User: How can a nanobody grip a site that combines greasy aromatic side chains with a strand whose backbone offers hydrogen bonds? My target is a FabA-like domain protein from Spirochaetales.

Target sequence: MESETIRENLPQRIERDALIDLLPHKGKMFLLSRVTQHDTEAHTITSEYDITPECIFYEAASDGVPTWAGFEFMAQGISALTGITNKTLGRYPRPGFILSVSKFKAAVPYLKSGTTIVMKIKEDYRAEMTYSYNCELFASASDGEPAVSSTITVMETEDIMNLFKDE

Starting nanobody: QWQLVESGGGLVQAGGSLRLSCTASGFTSRIIAMGWYRQTAGNEREWVAFIFDDGSTEYADSVKGRFTISRDNAKNTVYLQMNSLKPEDTAVYYCAAWSGWIGYSSWGQGTPVTVSS

A model of the two together, with the target as the first chain:
């Protein structure tokens, strides 16, 4: 357990190439384009994703992504916040596990290709290894109302496989 | 690792009903979300209905009021009740499920539905 990295302060804007090193996701399931704001003291983050036809959730008929997939974009925003927090504290990245997605609401059925969606995430509370976040997804940076909102509760631990060893 | 098995497809007359089911096996963790997709002529896949672990649901506009998604958490099963079926609903219907692992999902093999006019 004595593995640690050197503590780092990260810039507010973090581009995709630097985010890849902070998160365990790889390949086409990596659903972040950048981070534009983070505050590990207030436990907030703003991330963005540029929707293209290459997105794994893309549907040609709507030329977009269905809004139910918003929970995954928001969850990866949470992963980015925890990754930044771990880096700032000199810790290695750890996987996240969703315990619940609740109060999910979508105001529109699709998010259009060619747009940049914005995820705004704020920690609601934490207890033990459990972290609850209020999450909002905006269809564009200029929208004043979220297209998707939800509460997402996650668990972070190196021993997460021991909790679910029958998988 | 884990498997999704769909059932309940078949041939039905327009105006009829079918109930699809999808059972997950091999899961040892909570299934946080389940949904249905369909693939129609031209190989286009489209979302149909989606349900989260708190029971909240989302539907494609083309099926609202006609289809109902529900789940039985004790059986790890999701259902799609399809009423007032139309020839346009003819497709292969696929089940999908998400476990708690972020970015991890599984898809079923599909169950064909044919709605005759």
């Amino acid at each position: 357990m004595e593995s640690e990295t050197i503590r780092e302060n990260l810039p507010q804007r973090i581009e995709r190439d630097a985010l890849i090193d902070l998160l365990p996701h790889k390949g086409k399931m990596f659903l972040l384009s950048r981070v534009t704001q983070h505050d590990t003291e207030a436990h907030t983050i703003t991330s963005e994703y540029d929707i293209t036809p290459e997105c794994i959730f893309y549907e040609a008929a709507s030329d977009g992504v269905p809004t139910w997939a918003g929970f995954e974009f928001m969850a990866q925003g949470i992963s980015a916040l925890t990754g930044i927090t771990n880096k700032t504290l000199g810790r290695y990245p750890r996987p996240g596990f969703i315990l619940s997605v609740s109060k999910f609401k979508a105001a529109v059925p699709y998010l259009k290709s060619g747009t940049t969606i914005v995820m705004k995430i704020k920690e609601d509370y934490r207890a033990e290894m459990t972290y609850s976040y209020n999450c909002e997804l905006f269809a564009s940076a200029s929208d004043g109302e979220p297209a998707v909102s939800s509460t997402i509760t996650v668990m972070e631990t190196e021993d997460i496989m021991n909790l679910f060893k029958d998988e | 690792q884990w498997q999704l098995v769909e059932s309940g497809g078949g041939l039905v007359q327009a105006g009829g009903s079918l109930r699809l089911s999808c059972t997950a096996s091999g899961f040892t963790s909570r299934i946080i979300a389940m949904g249905w997709y369909r693939q129609t002529a031209g190989n286009e896949r489209e979302w149909v209905a989606f349900i989260f672990d708190d029971g909240s649901t989302e539907y494609a506009d083309s099926v609202k009021g006609r289809f109902t998604i529900s789940r039985d958490n004790a059986k790890n099963t999701v259902y799609l009740q399809m009423n007032s079926l139309k020839p346009e609903d003819t497709a292969v219907y696929y089940c999908a499920a998400w476990s708690g692992w972020i970015g991890y999902s599984s898809w079923g093999q599909g169950t064909p539905v044919t709605v005759s006019s």

Model: It has to cover the nonpolar surface closely while leaving buried polar groups with partners. All structures and binding effects here come from a model that predicts structure, and none from laboratory measurement. Residues are numbered sequentially along each chain, without an antibody numbering scheme. Every replacement is in the binder, and each design is compared with the reference, meaning the best design so far.

User: What does I102G do in CDR3?

Model: The isoleucine lies against target H25, A75, Q76, G96 and I98, and its backbone hydrogen-bonds to H25. The replacement is computed to be strongly favorable, and this design becomes the reference. The glycine backbone bonds to target E72, while binder W101 moves onto the surface the isoleucine vacates and makes its own backbone bond to E72. Binder S29 loses its contacts, and binder G100 its backbone bond to target I98. Making room for the tryptophan probably outweighs those losses.

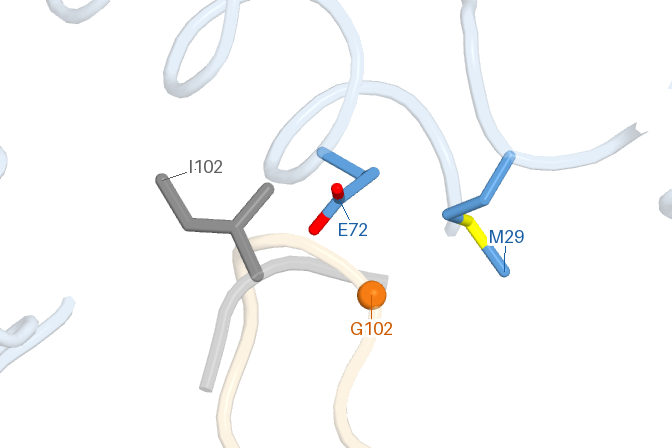
I102G with the old binder overlaid on the new pose, the old side chain gray, the new residue orange, and target M29 and E72 blue. Throughout, dashed lines are the polar contacts of just the one model drawn; the discussion ignores those that don't recur across predictions.

User: And R30S, in CDR1?

Model: The arginine touches target L99 and hydrogen-bonds to its backbone. The predicted effect is negative, so R30 stays. Serine only grazes target I98 and L99, and the lost bond may matter in this reference.

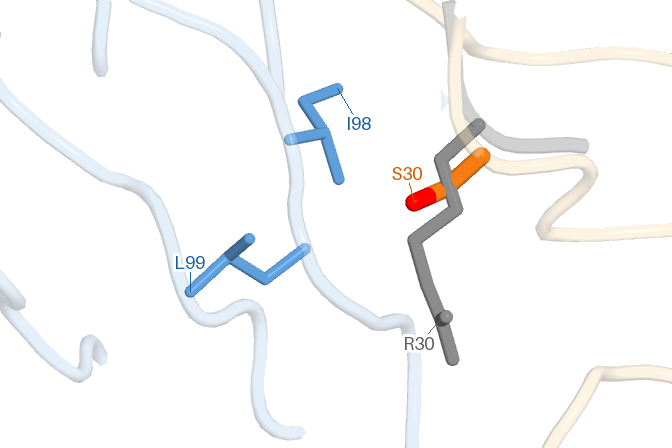
R30S beside target I98 and L99.

User: What about I32W in the same loop?

Model: The isoleucine rests along the target strand from I98 to V101. Tryptophan is computed to be strongly unfavorable and is not kept. The complex has no reliably predicted arrangement, so I can only infer that the double ring is too bulky here.

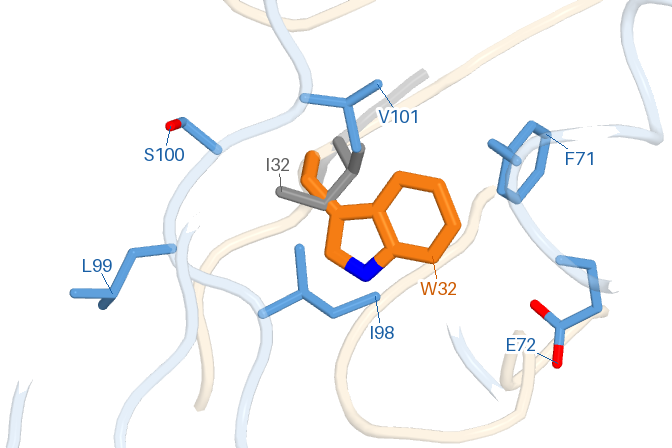
I32W with target F71, E72 and I98 through V101.

User: How does I32Y compare?

Model: It replaces the same isoleucine against the strand, and the predicted effect is again strongly negative. The reference stands. The binder's placement is uncertain here too, which suggests that large aromatic side chains fit poorly at this position.

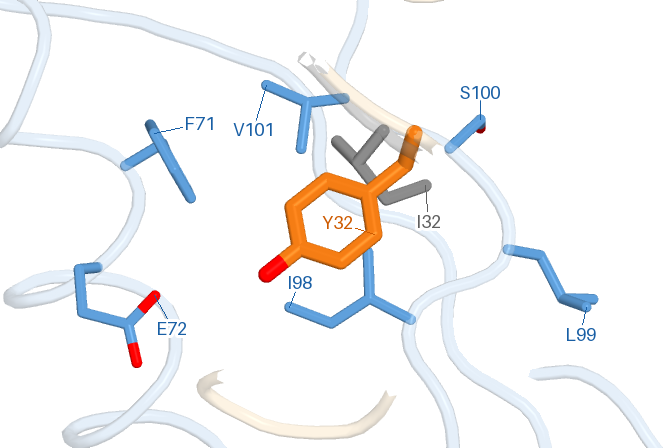
I32Y with target F71, E72 and I98 through V101.

User: What happens with W101L in CDR3?

Model: The tryptophan contacts target H25, A75, Q76, G96, F97, I98 and V154, with hydrogen bonds to E72 and the A75 backbone. Leucine is computed to be unfavorable, so W101 remains. Of those partners leucine keeps only F97, and binder G102 loses its bond to target E72, although binder G100 regains its bond to target I98. Leucine probably cannot fill the pocket, and it lacks the ring NH that donates a hydrogen bond.

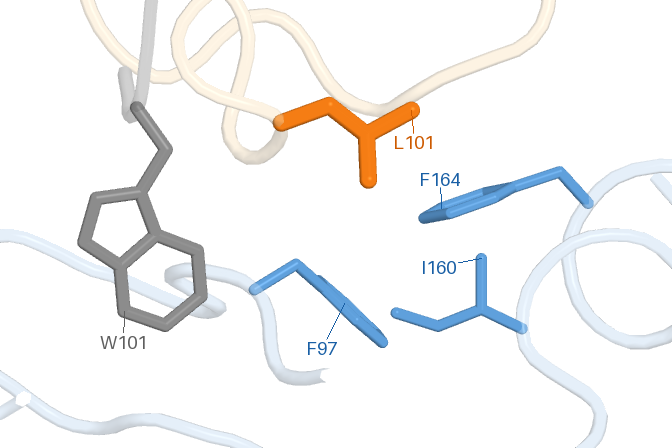
W101L near target F97, I160 and F164, with the old binder overlaid on the new pose.

User: What does I32V give?

Model: Isoleucine here touches target I98, L99, S100 and V101. The predicted effect is positive, and the reference now carries I102G+I32V. Valine keeps contact with target I98 and V101. Taken with the aromatic replacements, this suggests a tight space where a smaller branched side chain sits more easily.

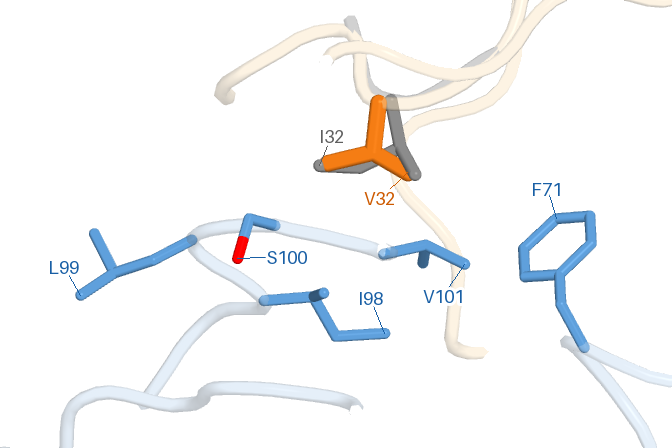
I32V with target F71 and I98 through V101.

User: And W101L on this reference?

Model: The tryptophan occupies much the same pocket, now also hydrogen-bonding to target S79. Its replacement is computed to be strongly unfavorable and is dropped. Leucine reaches only target F97 and I160, and binder V32, G102 and Y104 lose contacts as well. The tryptophan seems to help seat its neighbors.

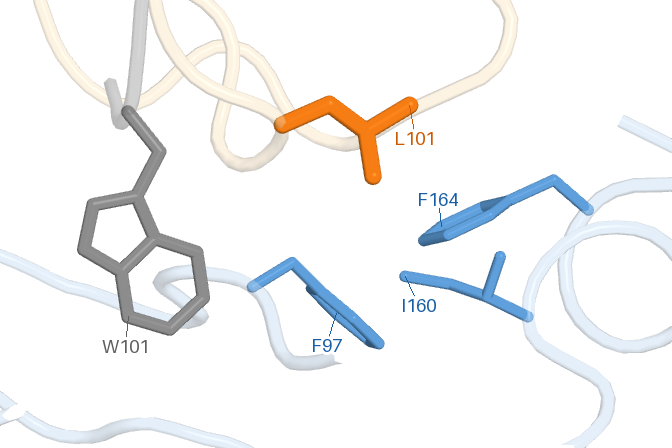
W101L and target F97, I160 and F164, with the old binder superimposed on the new pose.

User: What about F50Y in CDR2?

Model: The phenylalanine lies against target W68. The predicted effect is strongly negative, so F50 stays. No dependable pose emerges to show why. One possibility is that the added hydroxyl finds neither room nor a polar partner beside that tryptophan.

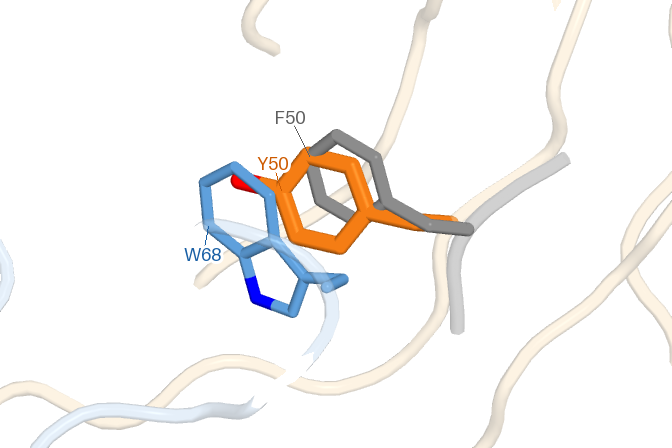
F50Y next to target W68.

User: How does S29F in CDR1 fare?

Model: The serine has no consistent target contact in the reference. Phenylalanine is computed to be strongly unfavorable and is not adopted. It reaches target F97 and F164, but the binder shifts. Binder W98 gains target M29 and E72, while binder W101 loses target H25 and its bond to E72, and binder V32 loses target V101. The new contacts apparently come at the expense of more valuable ones.

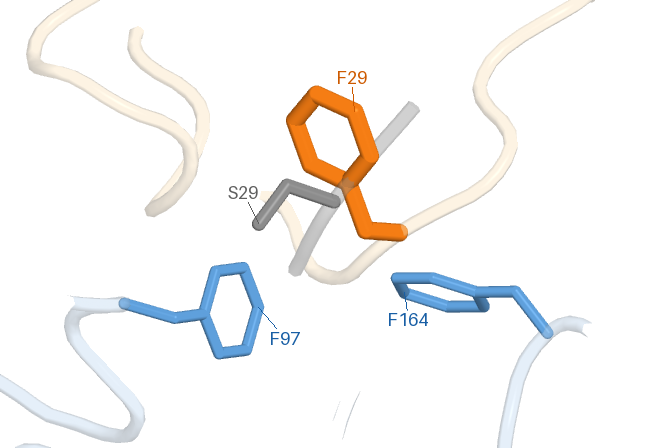
S29F with target F97 and F164.

User: And G100M in CDR3?

Model: The glycine only brushes target F71, E72 and I98. The predicted effect is strongly negative, leaving the reference unchanged. The model cannot place this design with confidence. There may be no space for a side chain, or the loop may need glycine's backbone freedom.

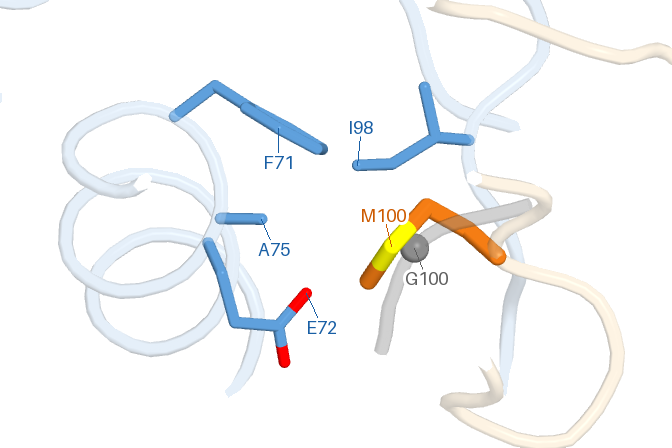
G100M among target F71, E72, A75 and I98.

User: What does Y104N do, farther along that loop?

Model: The tyrosine leans on target M29 and I56. The predicted effect is roughly neutral, and the reference keeps Y104. Asparagine makes no lasting contact, so the tyrosine's packing probably contributes little.

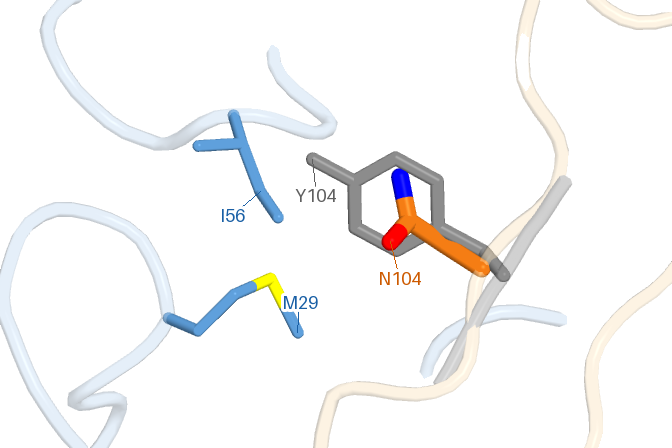
Y104N near target M29 and I56.

User: What about E58I in CDR2?

Model: The glutamate touches target F104 and A106 and hydrogen-bonds to the A106 backbone. Isoleucine is computed to be favorable, making I102G+I32V+E58I the reference. It settles against target T67, W68 and F104. Elsewhere, binder A33 meets target F71, binder Y37 hydrogen-bonds to target W68, and binder W98 reaches target M29. A nonpolar side chain likely suits this aromatic patch better than a charge, even at the cost of the original bond.

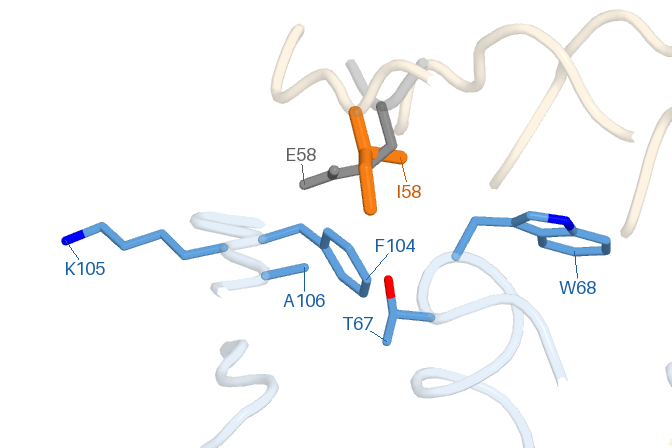
E58I with target T67, W68, F104 and A106.

User: How does W101L behave with that replacement in place?

Model: The tryptophan still fills its pocket, bonding to target E72, A75 and S79. The predicted effect is negative, and W101 is retained. Leucine touches target F97 and F164, and binder G102 again loses its bond to target E72. The change in CDR2 evidently does not make the large ring dispensable.

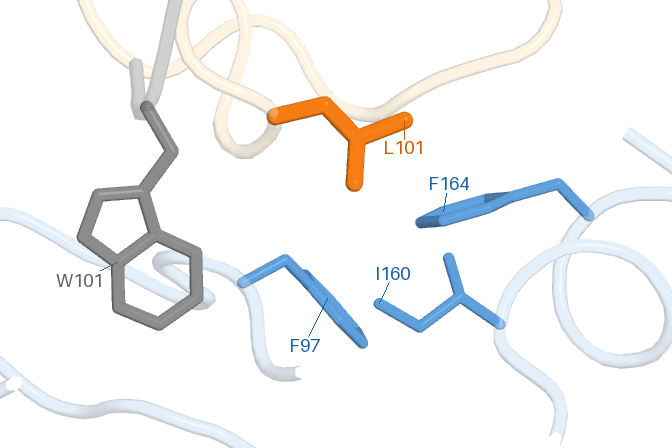
W101L beside target F97, I160 and F164, with the old binder laid over the new pose.

User: And S56T in CDR2?

Model: The serine hydrogen-bonds to the backbone of target K103 and F104 and touches F104. Threonine is computed to be unfavorable, so S56 stays. It keeps the packing but loses those bonds, and binder Y37, I58 and W98 also give up contacts. The extra methyl group may turn the hydroxyl away from its partners.

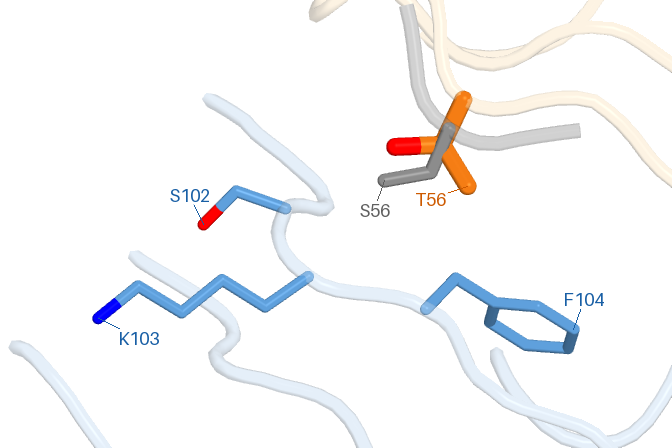
S56T alongside target S102, K103 and F104.

User: What does R30S do on the current reference?

Model: The arginine still touches target L99 and bonds to its backbone. This time the replacement is computed to be about neutral, and the reference is unchanged. Serine again just skims target I98 and L99, so these contacts do not explain the difference from before. The arginine's value seems to depend on the rest of the binder.

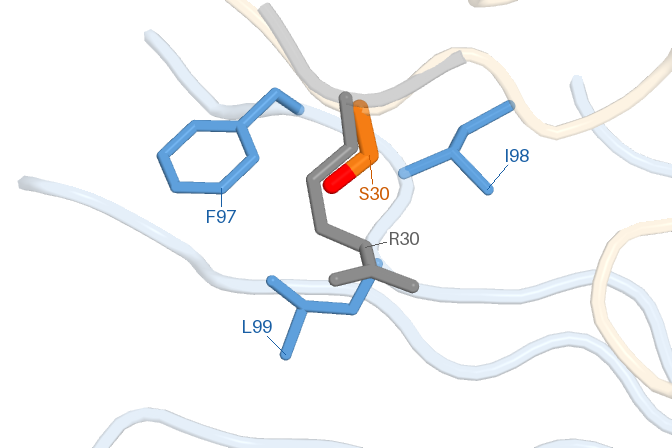
R30S with target F97, I98 and L99.

User: How about D53L in CDR2?

Model: The aspartate sits against target S100 and hydrogen-bonds to the backbone of target V101. Essentially no change is predicted, and D53 stays. Leucine keeps the S100 contact without the bond. Perhaps that bond only just repays the cost of taking the aspartate out of water.

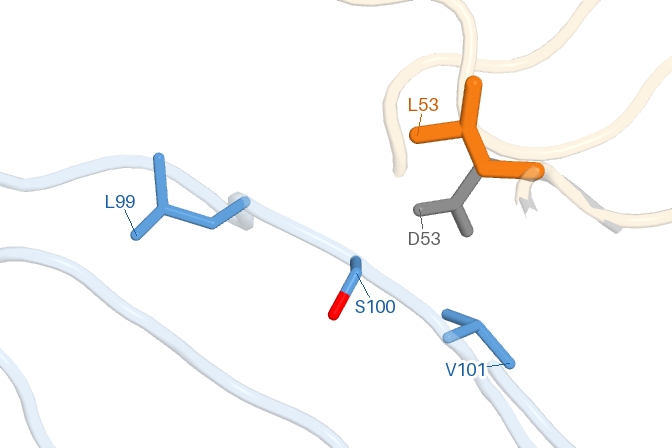
D53L by target L99, S100 and V101.

User: What happens with G102K in CDR3?

Model: The glycine backbone bonds to target E72. The predicted effect is negative, so G102 is kept. Lysine finds no stable partner, even in the acidic E72. Binder G100 regains its bond to target I98, but binder W101 loses target H25 and its bonds to E72 and A75. As with isoleucine, a side chain here appears to keep the tryptophan from seating.

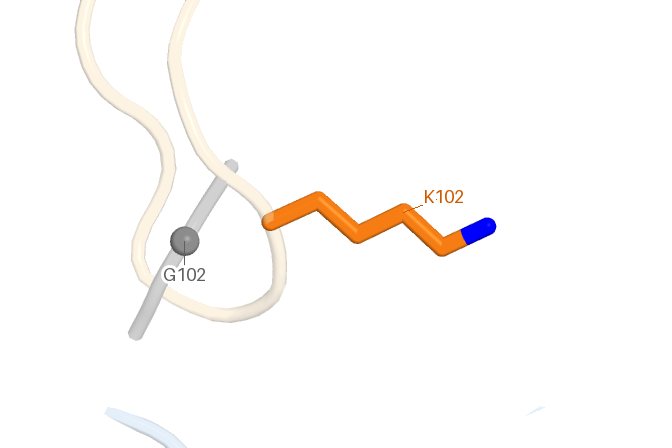
G102K with the old binder overlaid on the new pose and no target residue near enough to draw.

User: Which design comes out best overall?

Model: I102G+I32V+E58I, which is computed to be far more favorable than the start and has a confidently predicted interface.

Its sequence: QWQLVESGGGLVQAGGSLRLSCTASGFTSRIVAMGWYRQTAGNEREWVAFIFDDGSTIYADSVKGRFTISRDNAKNTVYLQMNSLKPEDTAVYYCAAWSGWGGYSSWGQGTPVTVSS

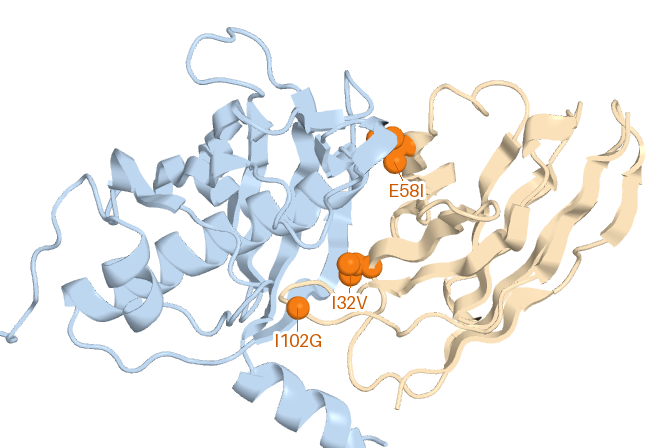
The whole final complex, with the target pale blue, the binder pale orange and the replacements I102G+I32V+E58I as orange spheres.

User: So what does this target want from a binder?

Model: The predictions favor tryptophan at binder position 101, filling the pocket around target H25, A75, G96 and I98 and making hydrogen bonds there. They favor glycine on both sides of it, probably to give it room.

For the aromatic patch of target W68, F71 and F104, they favor nonpolar partners: phenylalanine at binder position 50 and isoleucine at 58. Binder Y37, W47, F52 and W98 also cover this patch, though no replacement tests them. Along the target stretch from I98 to F104, they favor a compact valine at binder position 32 and a serine at 56 that bonds to the backbone. Binder D53 and Y104 look more tolerant, and R30 matters in only one of its two settings.

The predictions argue against large rings at binder positions 29 and 32, a hydroxyl on the ring at 50, an extra methyl at 56, leucine at 101, and bulky side chains at 100 or 102. A new contact is not expected to help binding if it unseats binder W101.